Designing a nanobody against an E2F/DP family winged-helix domain

The target is the winged-helix DNA-binding domain of an E2F/DP family protein from Pterygota, the winged insects. The site is a mostly helical surface, bordered by loop and strand residues, that mixes nonpolar side chains with polar and charged ones.

Target sequence: MADNQQSRFEKSLGLLTIRFVSLLQKAKDGVLDLKIAADMLAVRQKRRIYDITNVLEGIGLIEKKSKNSIQWK

Starting nanobody: QVQLVESGGGSVQAGGSLRLSCAASGRTDGIIYMAWFRQAPGKERENVAVILLIADRTYYAESVKGRFTISRDNAKNTVYLQMNSLKPEDTAVYYCAATFLLSLHYTRPERYSYWGQGTQVTVSS

The predicted pose of the binder on its target:
């Protein structure tokens, strides 16, 4: 059913988001390389990382530091 | 699979204070936002405050800024709404809500999948 699929997708993205933020909290100088983050989180689809970072940037928590890295704002 | 239970509602004179609690249980790992909404008779449900749990970042409706504070218990899955300087127009049923969805539209009730049953707050003049 569509609601069940959407609910499972939302929970998966939520858990991935928490793991992503944990990596950023542990990152040296508050800078996280997105390629490294994808590898550490075992993310097969890099779009999921960009879904997370786009929203985190949009709400003002992070900003781009370089083409493939982000930092706390 | 998430259950939300509100408490702390009641009646108070204008200028008074109340503190609402929302206890979350079940599969709570991965909740991104928790929020308070309210609904007065004849009105649509509206956002009051939101907390982004992973960063403790908070957002408030303009009508409650400076009077209400959303917070959470570090050791428990409990979110609070401290309501100070209450006005008669704050009279409503207050609902706790939660979502696993990371979204820019965190004040929209349709973005929240889990809701408490509500607690009445009545502010008399």
């Amino acid at each position: 059913m569509a609601d069940n699929q959407q609910s499972r997708f939302e929970k998966s993205l939520g858990l991935l988001t928490i793991r992503f933020v944990s990596l950023l909290q542990k990152a040296k100088d508050g800078v996280l390389d997105l390629k490294i983050a994808a590898d550490m989180l075992a993310v097969r689809q890099k779009r999921r990382i960009y879904d997370i970072t786009n929203v985190l940037e949009g709400i003002g928590l992070i900003e781009k530091k370089s083409k493939n890295s982000i930092q706390w704002k | 699979q998430v259950q939300l239970v509100e408490s702390g509602g009641g009646s108070v004179q204008a200028g008074g204070s109340l503190r609402l609690s929302c206890a979350a249980s079940g599969r709570t790992d991965g909740i991104i936002y928790m929020a308070w909404f309210r609904q007065a008779p004849g009105k649509e449900r509206e956002n009051v405050a939101v907390i982004l749990l992973i960063a403790d970042r908070t957002y408030y409706a303009e009508s409650v800024k400076g009077r209400f504070t959303i917070s959470r218990d570090n050791a428990k899955n409990t979110v609070y709404l401290q309501m100070n300087s209450l006005k008669p127009e704050d009279t409503a049923v207050y609902y706790c809500a939660a979502t696993f969805l990371l979204s820019l539209h965190y004040t929209r009730p349709e973005r929240y999948s889990y809701w408490g049953q509500g607690t009445q707050v009545t502010v008399s003049s």

Residues are numbered sequentially along each chain, with no antibody numbering scheme. All structures here are computed, and every change in binding is a prediction rather than a measurement. Each variant is made from, and compared with, the best design so far, called the incumbent. Mutations are always in the binder.

1. What does Y114R do in CDR3? The variant ranks about the same as the starting design, which remains the incumbent. The tyrosine only grazes the target's S7 and K11, and the arginine finds no lasting partner. Elsewhere, binder I32 and L102 pick up contacts with target I18 and T17 respectively, to no net benefit. Position 114 seems peripheral.

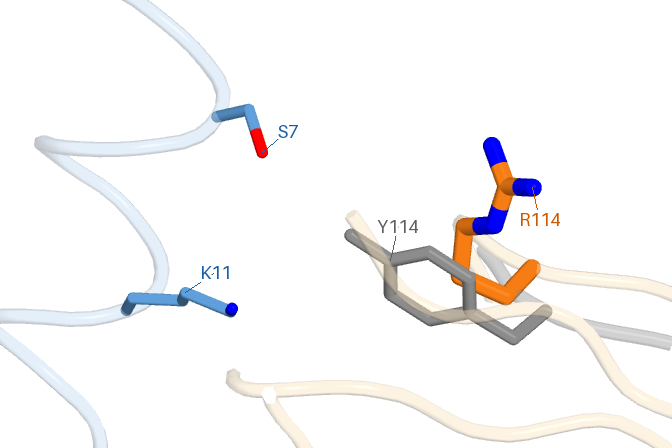
Y114R near target S7 and K11, with the old side chain gray, the new one orange and target residues blue. Here and below, any dashes link polar atoms that lie close in one sampled model; a bond that most other predictions lack is treated as absent in the text.

2. How does the CDR3 pair L102M+L104M fare? It ranks better and becomes the incumbent. Binder L102 lay against target I52 and V55. In a shifted pose, M102 touches target L13, G14, T17 and V55 and forms a backbone-to-backbone hydrogen bond with E10. Binder M104 keeps the leucine's contacts with target V55 and G58. Binder R57 and Y59 gain hydrogen bonds to the backbone of target K73 and I59 respectively, while binder F100 draws away from target E10 and K11. Flexible, unbranched methionine may fit between the helices more easily than leucine, though this variant cannot divide the credit between the mutations.

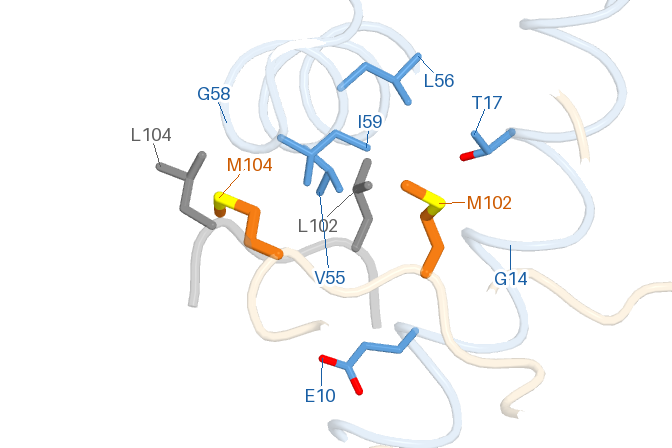
L102M+L104M among target E10, G14, T17, V55 and G58.

3. What follows from G30H+L101F, in CDR1 and CDR3? The ranking hardly moves, and neither mutation is kept. Binder G30 only brushed target I18, whereas histidine rests on L15. Binder F101 retains the leucine's contacts with target E10 and K11 and adds S7, but binder S103 loses its hydrogen bond to target E10. Gains and losses may cancel, or may all be minor.

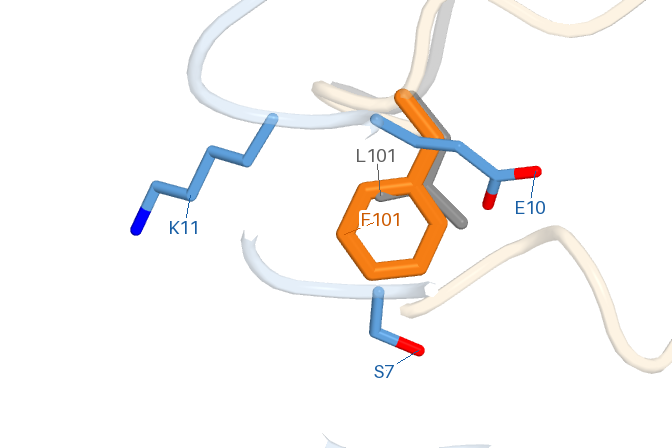
L101F beside target S7, E10 and K11.

4. Does G30R+S103T change the picture? It ranks level with the incumbent, which stays. Binder R30 reaches target L15, as the histidine did. In CDR3, T103 preserves the serine's hydrogen bond and packing with target E10, as suits another small hydroxyl side chain. Reaching the target's L15 has brought no evident reward with either residue at position 30.

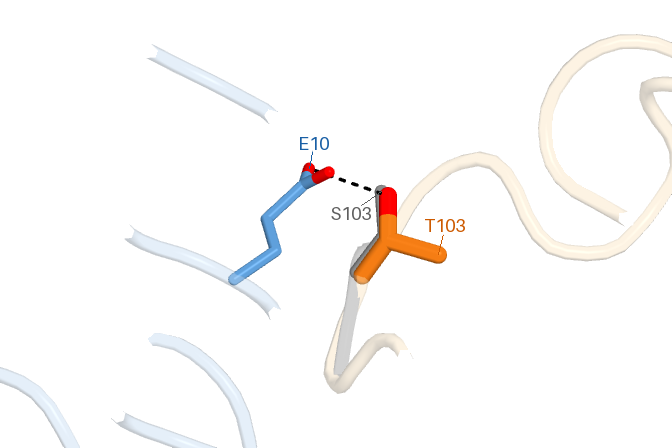
S103T beside target E10.

5. What happens with R111K in CDR3? This variant ranks better, and K111 is carried forward. Both arginine and lysine form a salt bridge with the target's E10, so the contacts do not explain the gain. Lysine's compact charged tip may suit the local geometry, but that is conjecture.

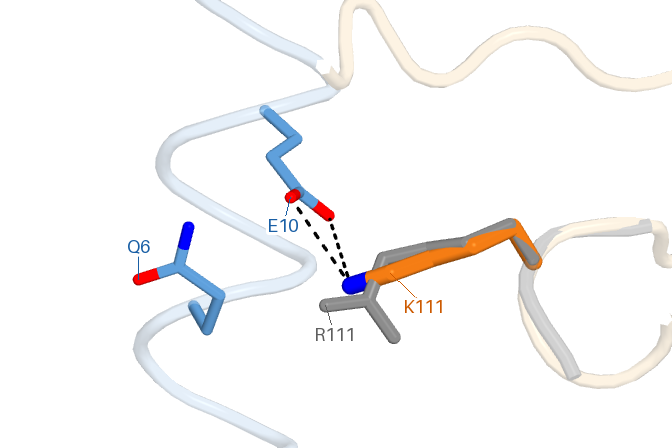
R111K with target Q6 and E10.

6. Where does Y33F+A55L, in CDR1 and CDR2, land? It ranks far worse and is dropped. Binder Y33 made glancing contact with target I59, and phenylalanine has no consistent contact. Binder A55 touched target L61 alone, while leucine also reaches V21 and W72. However, binder L52 and Y59 lose their packing on the target, and binder I54 loses its backbone hydrogen bond with target Q25. The larger leucine may push CDR2 out of place, although the missing tyrosine hydroxyl could also be responsible.

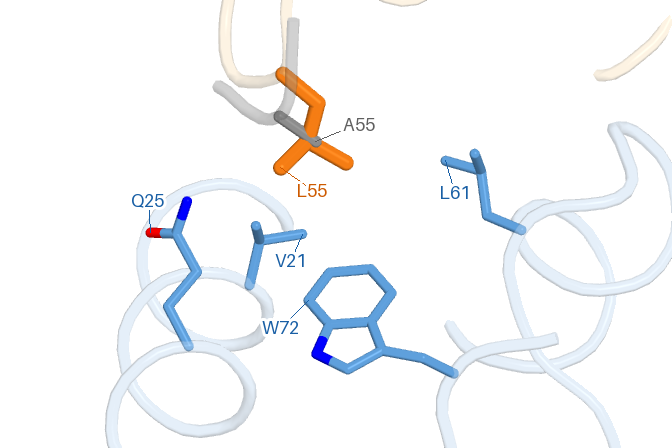
A55L among target V21, Q25, L61 and W72.

7. What is the effect of I54Y+R57I in CDR2? The pair ranks far worse, leaving the incumbent in place. Binder I54 sits on target I18 and V21, with a backbone hydrogen bond to Q25. Binder R57 lies against target L61 and hydrogen bonds to the backbone of G60 and K73. The variant has no reliably predicted placement on the target. Tyrosine may fit the aliphatic patch poorly, and isoleucine's side chain cannot donate hydrogen bonds; either could account for the result.

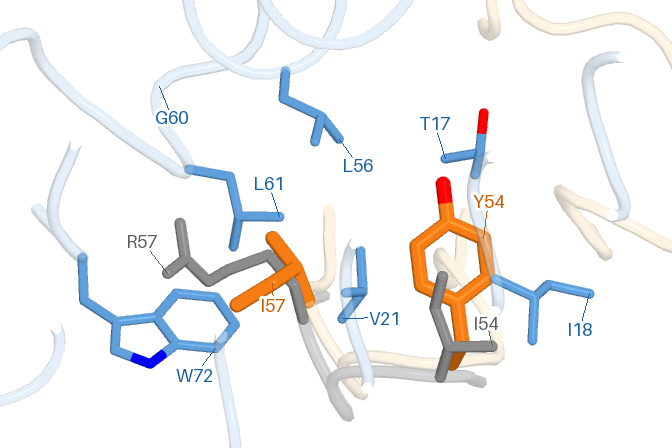
I54Y+R57I near target I18, V21, G60, L61 and W72.

8. How does F100G+L101A in CDR3 compare? It ranks far below the incumbent and is set aside. Both phenylalanine and glycine at position 100 only skim the target, while alanine at 101 keeps the leucine's contact with target E10 but loses K11. Binder L52 also leaves target L61, and binder S103 loses its hydrogen bond to target E10. Shrinking both side chains may cost packing and loosen the loop, but their separate effects are unknown.

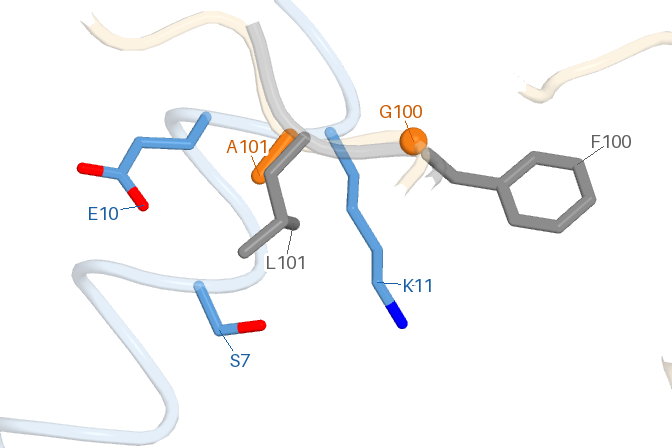
F100G+L101A near target S7, E10 and K11.

9. What about L52I in CDR2? The variant ranks far worse, so leucine stays. Binder L52 rests on target L61, whereas the isoleucine meets target I59 instead. Binder Y59 loses its own packing against that residue, and binder I54 loses target I18. The two side chains are isomers, but isoleucine branches closer to the backbone, which plausibly disturbs the fit of its neighbours.

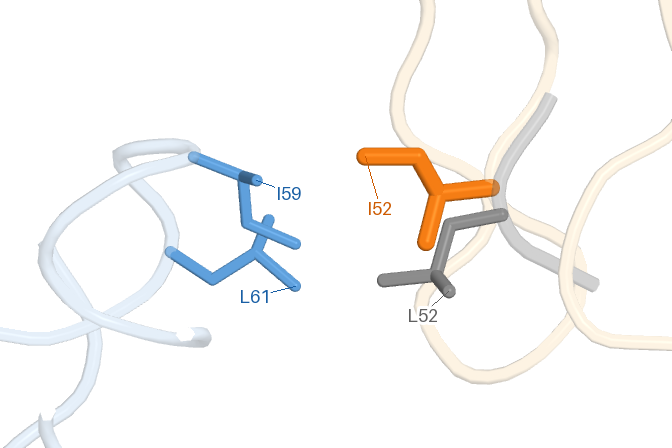
L52I beside target I59 and L61.

10. What does I54G do in CDR2? It ranks far worse and is not retained. Glycine has no side chain to cover the target's I18 and V21, and the model no longer settles on a dependable binding mode. Because this mutation stands alone, it shows that the prediction relies on binder I54, probably for nonpolar packing and perhaps also for the shape of the loop.

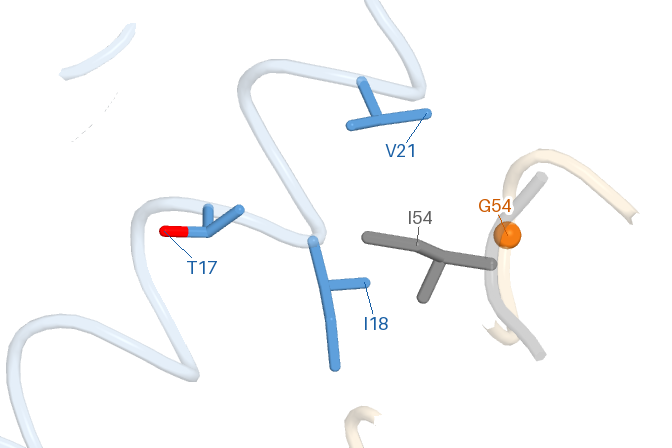
I54G near target T17, I18 and V21.

11. How is R57T in CDR2 judged? Its rank is far worse, and the incumbent keeps its arginine. Binder R57 supplies packing on target L61 and hydrogen bonds to the backbone of G60 and K73; with threonine, the docking becomes uncertain. Threonine is polar but probably too short to span that distance. Losing this arginine could by itself have accounted for variant 7.

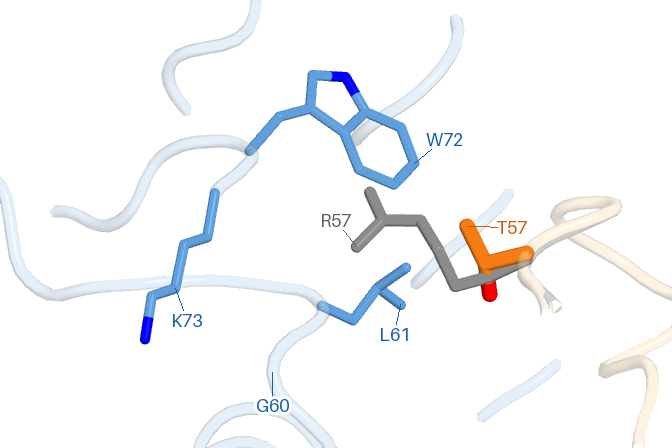
R57T laid onto the earlier design's pose, near target G60, L61, W72 and K73.

12. What comes of M102L, which restores the starting residue in CDR3? The variant ranks far worse, so methionine remains. Leucine keeps target T17 and V55 and adds L56, but gives up L13, G14 and the backbone hydrogen bond with E10. Binder L52, Y59 and S103 lose contacts too. This isolates M102 as important and suggests that its slender chain lets the loop sit close to the target helix. The separate value of binder M104 remains unknown.

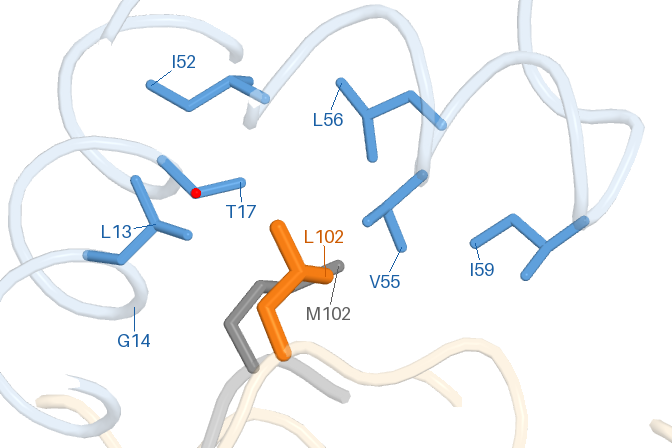
M102L among target L13, G14, T17, V55 and L56.

13. Where does S103L in CDR3 stand? It ranks far worse than the incumbent and is discarded. Binder S103 touches and hydrogen bonds to target E10, and with leucine no trustworthy complex emerges. Lost hydrogen bonding is probably not the whole reason, since variant 3 lost that bond without penalty. More likely, a bulky nonpolar group fits badly so near the glutamate.

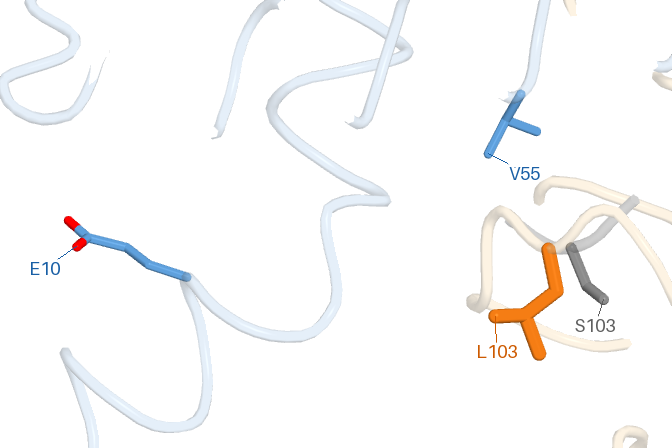
S103L near target E10 and V55.

14. What does Y33E+L101K yield across CDR1 and CDR3? It ranks far worse, and neither mutation is adopted. Binder Y33 lightly touched target I59, and binder L101 lay on target E10 and K11. The variant cannot be placed with confidence, so there are no new contacts to read. A carboxylate near nonpolar target I59 could be costly, but the pairing prevents a verdict on either mutation alone.

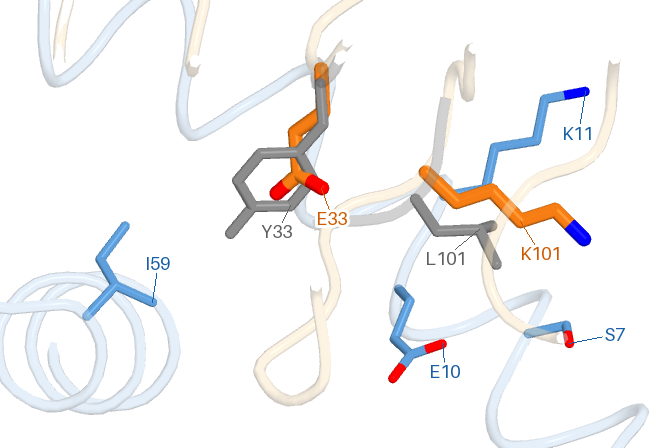
Y33E+L101K laid onto the earlier design's pose, near target S7, E10, K11 and I59.

15. How does L101R fare in CDR3? It ranks better and takes over as the incumbent. Arginine keeps the leucine's packing on target E10 and K11, extends it to S7 and adds a salt bridge with E10. Binder S103 gives up its hydrogen bond to that glutamate, and binder M104 loses target G58. Phenylalanine also reached target S7 without a gain in variant 3, so the salt bridge is the likelier cause. Lysine at 101 appears only alongside Y33E, leaving open whether it could do the same.

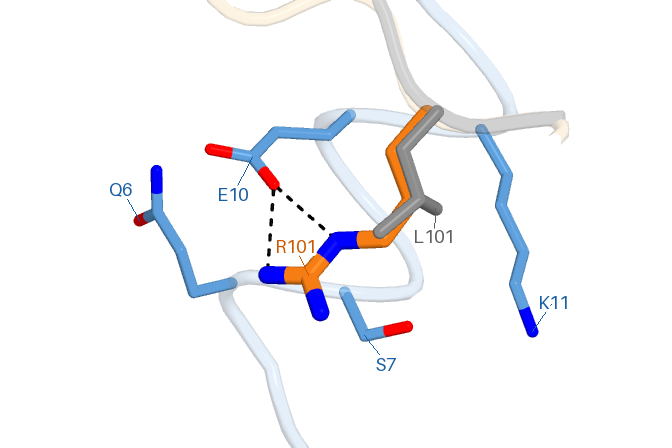
L101R with target Q6, S7, E10 and K11.

16. What results from I32Q+R57L, in CDR1 and CDR2? The pair ranks far worse and is rejected. Binder I32 covers target G14 and I18, while binder R57 lies on target L61 and hydrogen bonds to the backbone of G60. The variant's position on the target is unresolved. Glutamine brings an amide to a nonpolar patch, and leucine lacks arginine's hydrogen-bond donors. Given variant 11, losing the arginine may be enough, so the cost of I32Q is uncertain.

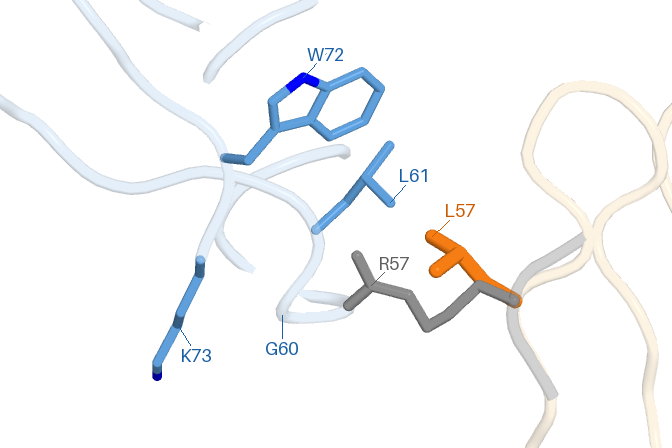
R57L laid onto the earlier design's pose, near target G60, L61, W72 and K73.

17. What does S103T do by itself in CDR3? The variant ranks no differently from the incumbent, so serine stays. Binder S103 now only grazes target E10 and V55, and threonine settles more firmly against E10 without benefit. Together with variants 4 and 13, this suggests room for an extra methyl group but not for leucine.

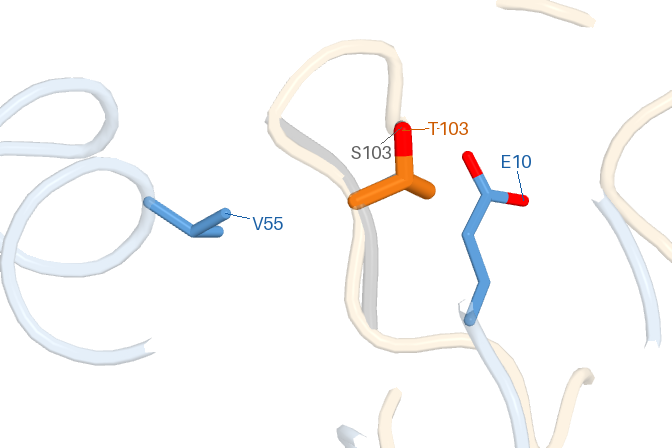
S103T near target E10 and V55.

18. Does F100Y in CDR3 make a difference? It ranks about the same and is not carried forward. Both rings make only fleeting contact with target E10, K11 and G14. The added hydroxyl finds no steady partner on the target, consistent with a position at the margin of the interface.

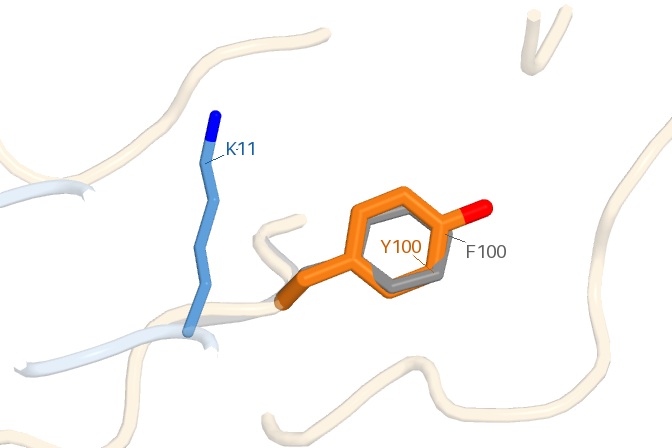
F100Y near target K11.

The best design overall is variant 15, which carries L101R+L102M+L104M+R111K and ranks far better than the start, with a confidently predicted interface.

Final nanobody: QVQLVESGGGSVQAGGSLRLSCAASGRTDGIIYMAWFRQAPGKERENVAVILLIADRTYYAESVKGRFTISRDNAKNTVYLQMNSLKPEDTAVYYCAATFRMSMHYTRPEKYSYWGQGTQVTVSS

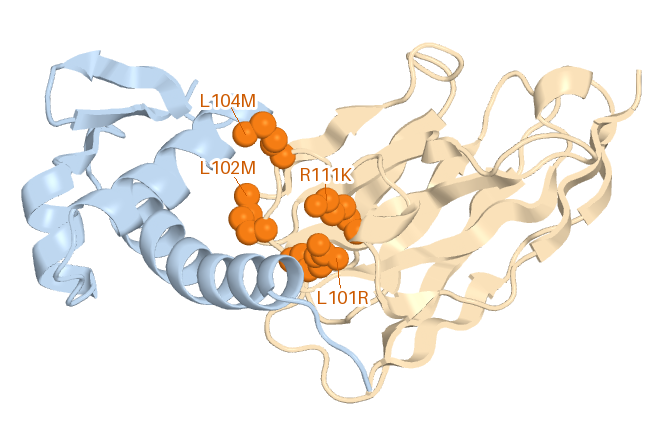
The whole final complex, with the target pale blue, the binder pale orange and side chains that differ from the start as orange spheres.

The predictions favor a binder that meets the target's E10 with positive charge and covers the neighbouring nonpolar surface with closely fitted side chains. In CDR3, that means arginine at 101 and lysine at 111 for salt bridges, and methionine at 102 against target L13, T17 and V55, with its backbone bonded to E10. Position 103 is best kept small, as serine or threonine. Binder M104 and Y106 cover target V55 and I59 respectively, though neither is tested alone.

In CDR2, the predictions favor leucine at 52 on target L61, isoleucine at 54 on target T17, I18 and V21, and arginine at 57 reaching the backbone of target G60. Binder A55, Y59 and I32 complete the interface, with less direct evidence for what they require. Changes at binder positions 30 and 114, or tyrosine at 100, offer no predicted gain. The mutations to avoid are those that strip the side chain from 54, shorten 57, put leucine at 102 or 103, or move the branch point at 52: on this surface, even an isomer can sharply lower predicted binding.